# Designing a minibinder against a carboxymuconolactone decarboxylase family protein

The target was a carboxymuconolactone decarboxylase family protein from Microbacteriaceae.

Target sequence: MEPVERLRRLAVDGEHSRSLAPRSLDGRSLALSRIAALIAVGGPEASFGSEVDAAISEGATAEEIVDVLAGVIPVAGMPRAVAAAPKLALALGYDDLLEAD

Starting binder: EEERKRRASAVVELFAKLADIFAEPIEENPELRSAFADAEEAIENSDDLREIIRRFIELFQRLARALQ

Folding the sequences together gives this model.
Amino acid sequence: MEPVERLRRLAVDGEHSRSLAPRSLDGRSLALSRIAALIAVGGPEASFGSEVDAAISEGATAEEIVDVLAGVIPVAGMPRAVAAAPKLALALGYDDLLEAD
Amino acid sequence: EEERKRRASAVVELFAKLADIFAEPIEENPELRSAFADAEEAIENSDDLREIIRRFIELFQRLARALQ
Repeated sequence: MEPVERLRRLAVDGEHSRSLAPRSLDGRSLALSRIAALIAVGGPEASFGSEVDAAISEGATAEEIVDVLAGVIPVAGMPRAVAAAPKLALALGYDDLLEAD
Repeated sequence: EEERKRRASAVVELFAKLADIFAEPIEENPELRSAFADAEEAIENSDDLREIIRRFIELFQRLARALQ
């Protein structure tokens, strides 16, 4: 079975995801979880921007997003959290600091 | 505008929390300790949120390199 065909079947059978995602984890919680994952893996600056925008679109507050970084430190470790802080800050306050959008 | 200020204020709170968490590494390096203390004082006396955020970003980038 080809990998592309497996992915196509999963997309058609997205009923599993539909059944689980909407019921158990709302969009705000999912977006915040993705930000936490970016912190832990050392994600790129652009990904932080995308996920913060997604979180805000889902109703997350800036305060909640900040709490994710602080709360993840015991799990992700200091080096990862310190490296992520500037990226998260730019994503949250970027409108004021950048003129070349 | 109000949302922009709220987001900037949240960023400032984040950096303040992280400065407390990183107190031990900062105290081990006198230059970092001095730089953080100067930045903290400037931030408390400034109402230019753009400059405040930029200062925090620069300080944390230096800290990240020091922890490498």

All structures and binding outcomes here were computed, and none was tested experimentally.

## Helix 1 and the target surface around L69

The first design introduced L14P and L18I into the binder's helix 1, where L14 had rested on target V66 and L69, and L18 on L69. Its predicted affinity rose far above the start, making it the baseline. The binder shifted: P14 met target A62, I18 spanned V66, L69 and A89, and binder F15 gained target L92 and G93. Proline usually strains a helix, but this pair may have seated it better on the nonpolar surface.

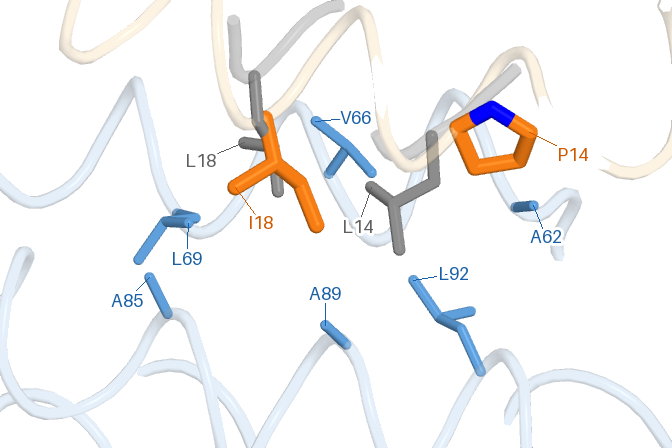
L18I and L14P near target A62, V66, L69 and A89, with the old binder overlaid on the new pose (old side chains gray, new orange, target blue). Throughout, dashed lines are the polar contacts of just the one model drawn; a bond that most other predictions lack is treated as absent in the text.

F15W, I18V and L67Y changed the new F15 and I18 contacts, plus a helix 3 leucine touching target V82. The prediction classed this mutant as strongly affinity-reducing. No reliable pose emerged; tryptophan may have crowded target G93, or valine left a gap.

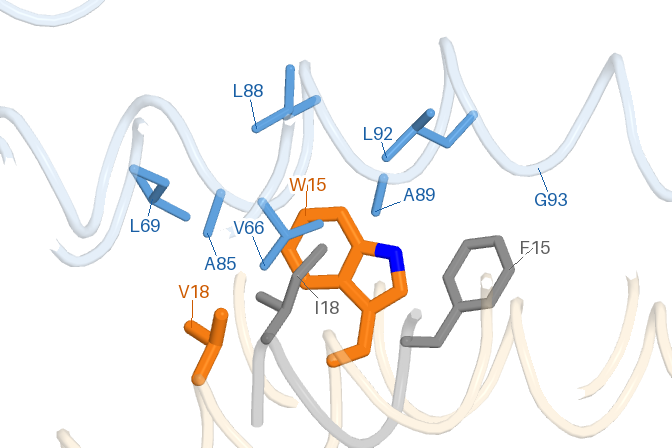
F15W and I18V near target V66, L69, A89 and L92.

With P25L, R50K and Q68G, where only R50 had steady contacts (target L97 and A100), predicted binding held steady, and the baseline stayed. L25 reached target M78 and K50 kept L97, but binder Q61 and L67 lost contacts, perhaps offsetting any gain.

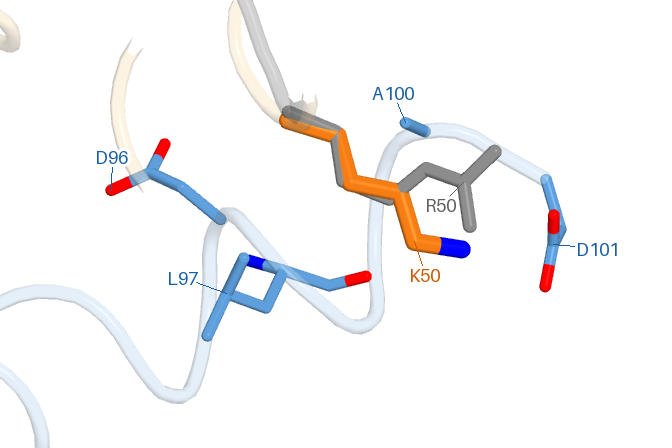
R50K near target D96, L97, A100 and D101.

P14A, I18V and F22I altered the contacts at target A62 and V66, along with F22, which lay against target L69, M78, A81, V82 and A85. This variant's predicted affinity sank far below the baseline. The pose moved, V18 lost target V66 and A89, and I22 retained only M78. The smaller side chains probably underfilled the interface.

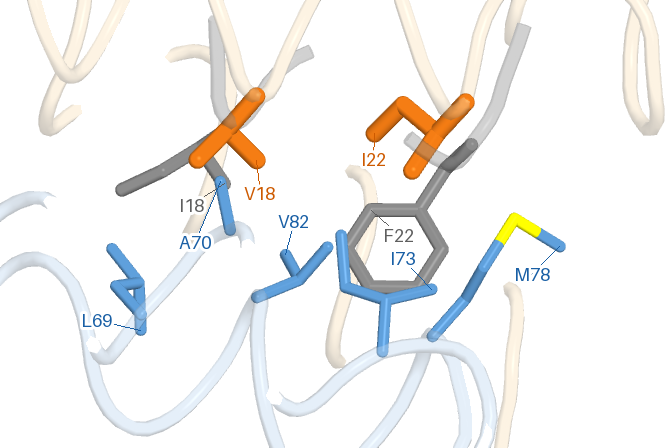
F22I and I18V near target L69, A70 and M78, with the old binder overlaid on the new pose.

E13R, K17R and Q68S replaced a lysine touching target E63 and two residues without steady partners. The mutant was predicted to be affinity-enhancing and became the baseline. R17 lay against target V66, S68 grazed P79 and A83, and R13 made no steady contact. Added positive charge may have suited the acidic target E63 and D67.

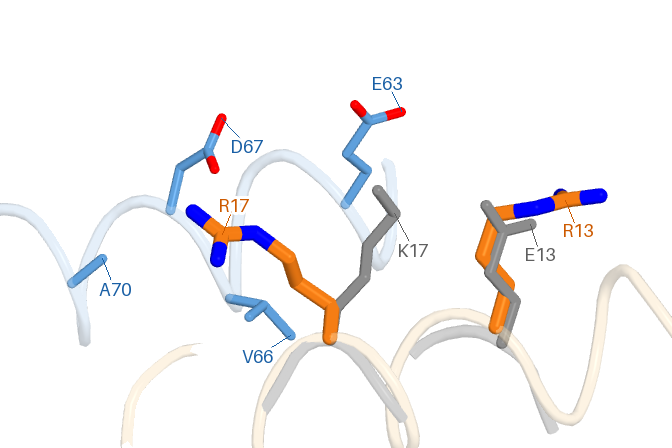
K17R and E13R near target E63, V66 and D67.

With I21T and S68D, which changed an isoleucine on target L69 and A70 and the lightly engaged terminal serine, modelled binding weakened sharply. T21 kept only A70, D68 had no steady partner, and binder R17 traded target V66 for a salt bridge to D67. Lost nonpolar contact was a likely cost.

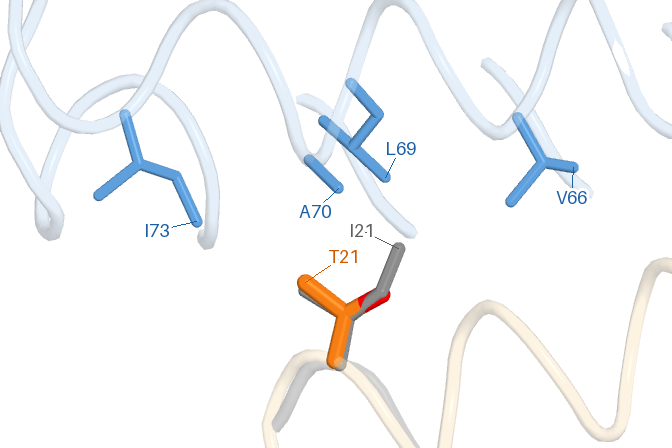
I21T near target V66, L69, A70 and I73.

## Helix 3 and the target surface from M78 onward

The next design combined P25L, I57V and L67Y. P25 had lacked a steady partner, I57 had touched target A89 and L90, and L67 target V82. Predicted affinity rose, and this became the baseline. V57 and Y67 kept those partners, while L25 added target M78. Binder S68 settled on target P79 and V82, and R50 hydrogen-bonded to the target's E99 backbone. P25L and L67Y had each appeared earlier without a gain, so their value probably depended on the accompanying mutations.

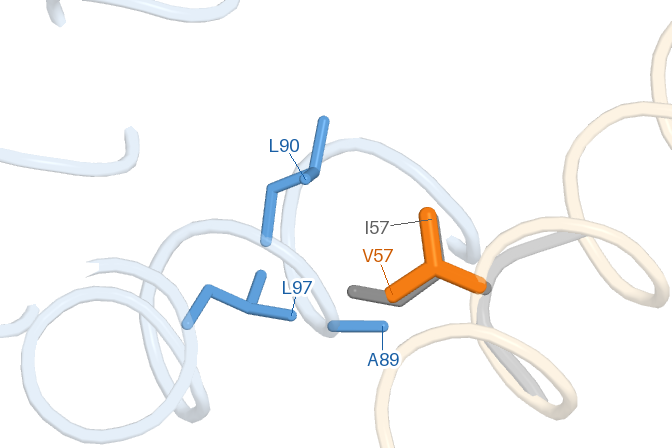
I57V near target A89, L90 and L97.

F22P, V57Y and A64G changed the broadly engaged phenylalanine, the valine on target A89 and L90, and an alanine on target V82 and P86. The computed classification was strongly affinity-reducing, with no dependable pose. Proline removed the aromatic ring, glycine could loosen helix 3, and tyrosine may have been too bulky.

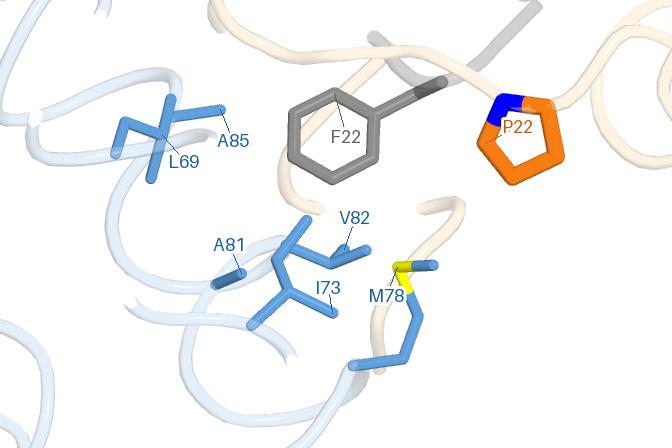
F22P near target L69, M78, V82 and A85, with the variant overlaid on the earlier pose.

With V11R, I21W and A64S, at positions that had grazed target D96, covered L69 and A70, and touched V82 and P86 respectively, predicted binding weakened greatly. The complex could not be modelled with confidence. Tryptophan may have overfilled the site at A70, though its effect was not isolated.

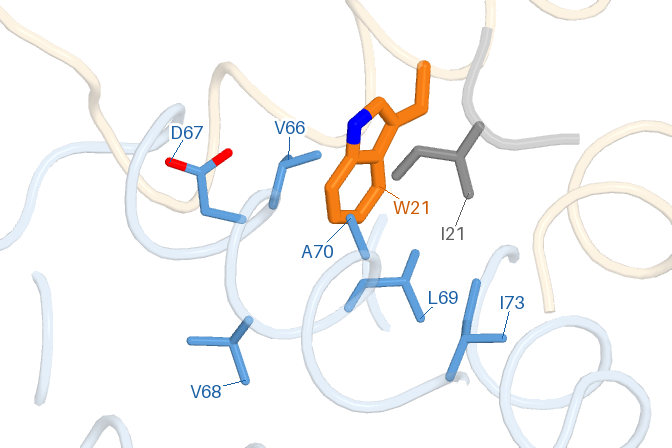
I21W near target V66, L69 and A70, with the variant overlaid on the earlier pose.

L25I, R50N and Q61M replaced the leucine on target M78, the arginine on L97 and E99, and a glutamine skimming P86 and L90. The variant's predicted affinity fell below the baseline. I25 and M61 kept their partners, but N50 lost the E99 hydrogen bond and binder S68 lost its contacts. Asparagine probably lacked the reach, and the charge, to suit the target's acidic tail.

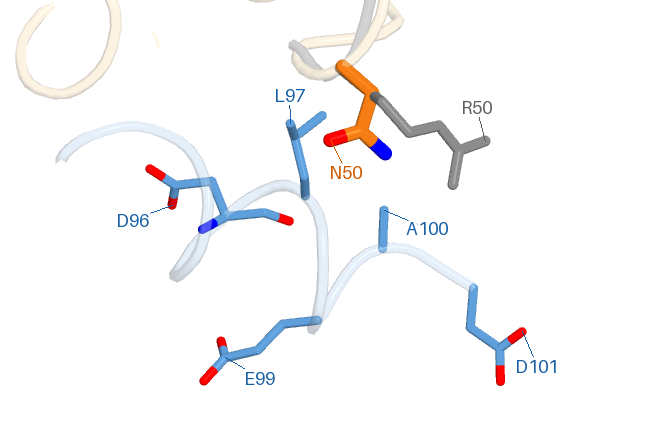
R50N near target D96, L97, E99 and D101.

## The nonpolar core and its margins

R17Q, I18M and A64E altered residues touching, respectively, target V66; V66, L69 and A89; and V82 and P86. The mutant was predicted to be affinity-neutral and was not carried forward. Q17 hydrogen-bonded to target D67 and the E63 backbone, and M18 exchanged L69 for A85 and L88. However, binder E64, Y67 and S68 all lost target V82, so gains and losses may have cancelled.

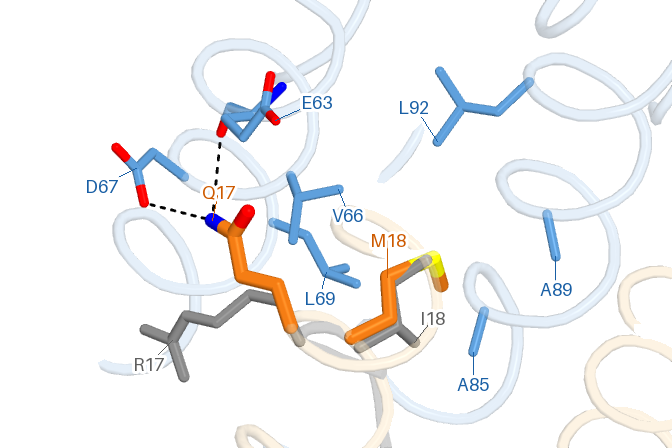
I18M and R17Q near target E63, V66, D67 and A89.

With V11L, I18H and F60Y, which changed the valine near target D96, the central isoleucine, and a phenylalanine on target A85, P86 and A89, computed binding weakened markedly. In a different pose, L11 brushed target L98, H18 had no steady contact, and Y60 kept only P86. The nonpolar core probably accommodated the new polar groups poorly.

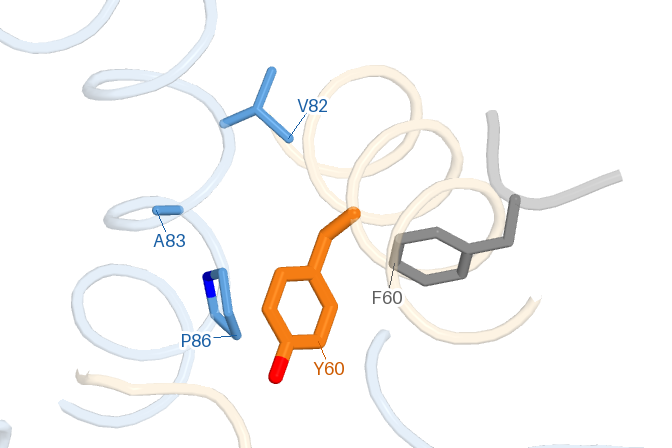
F60Y near target V82, A83 and P86, with the old binder overlaid on the new pose.

P14A, F60W and A64M replaced the proline on target A62 and two helix 3 residues flanking target P86. Predicted affinity dropped far below the baseline, and no credible pose was found. The enlarged side chains may have crowded P86, although P14A had also featured in an earlier large decline.

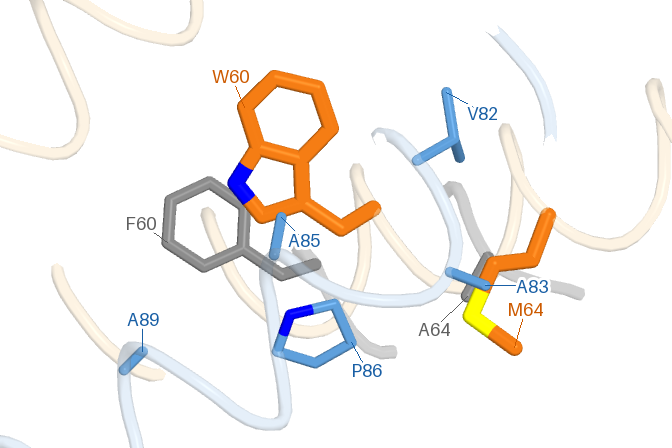
F60W and A64M near target V82, A85, P86 and A89.

V12I in helix 1 and S46G and D48P in the loop before helix 3 changed residues with no steady target contact. This mutant was predicted to be affinity-enhancing and became the baseline. The new residues made no steady contacts either, leaving the gain unexplained by the interface. Glycine and proline may have favored a useful turn, or removing aspartate may have eased repulsion from the target's acidic tail.

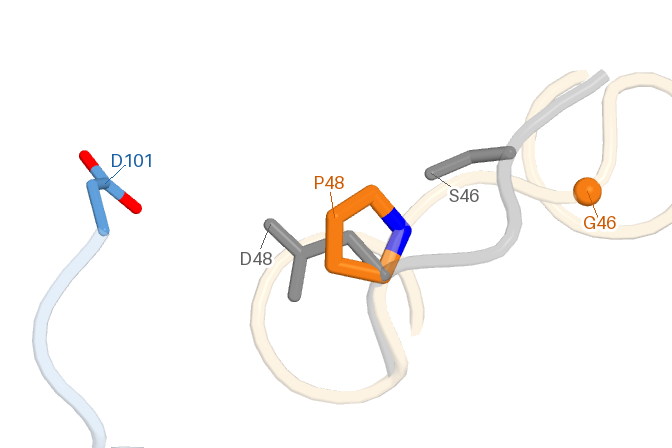
D48P and S46G with target D101.

With F22E, V57I and L63N, which changed the core phenylalanine, the valine on target A89 and L90, and a leucine on target V82, predicted binding weakened severely. No trustworthy pose remained. Isoleucine had occupied position 57 in earlier baselines, so burying glutamate and asparagine was the likelier cause.

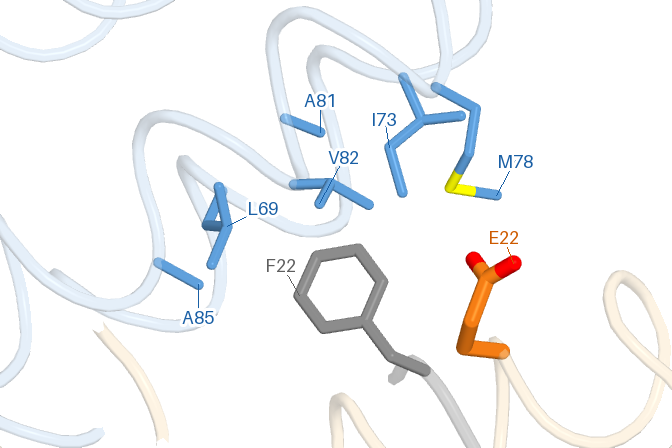
F22E near target L69, M78, V82 and A85, with the variant overlaid on the earlier pose.

R17Y, I21R and V57F replaced an arginine now touching target V66 and salt-bridged to D67, the isoleucine on L69 and A70, and the valine on A89 and L90. The variant's predicted affinity fell far below the baseline, without a reliable pose. Removing the salt bridge, placing charge on a nonpolar patch and enlarging position 57 could each have contributed.

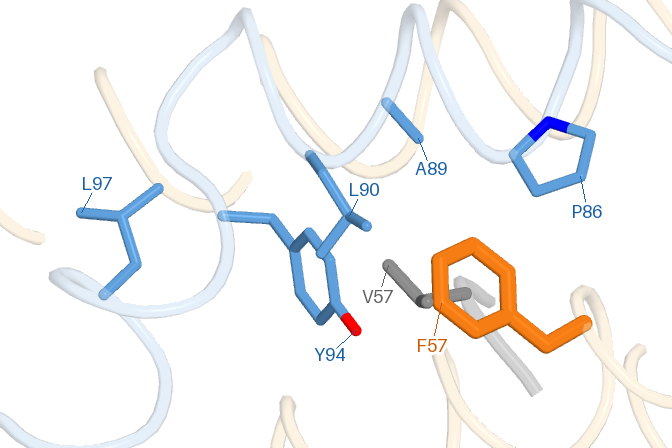
V57F near target P86, A89, L90 and L97.

## What the target wants from a binder

The best design was the baseline that acquired V12I, S46G and D48P. It had a confidently modelled interface and far better predicted binding than the start.

Final binder: EEERKRRASAVIRPFARIADIFAELIEENPELRSAFADAEEAIENGDPLREIIRRFVELFQRLARAYS

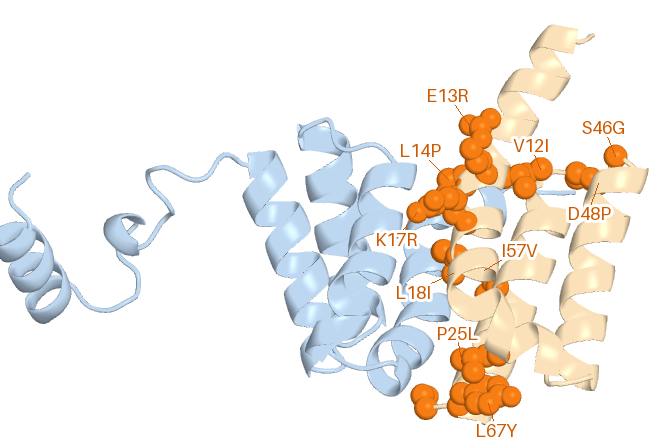
The final complex, with the target pale blue, the binder pale orange and side chains that differ from the start as orange spheres.

The predictions favored a nonpolar core. On binder helix 1, this meant P14 on target A62, F15 on A89, L92 and G93, I18 and I21 around L69, F22 between L69 and the M78–A85 stretch, and L25 on M78. On helix 3, it meant a modest aliphatic residue at 57 against target A89 and L90, F60 over A85, P86 and A89, and L63, A64 and Y67 around V82.

At the margins, they favored long basic side chains: binder R13 and R17 paired with target E63 and D67, and R50 with D101.

They disfavored designs with polar residues at binder positions 18, 21 or 22, smaller residues at 14, 18 or 22, aromatics at 57, or larger rings at 15 and 60. Because mutations always came in groups, these preferences remain inferences about the individual positions.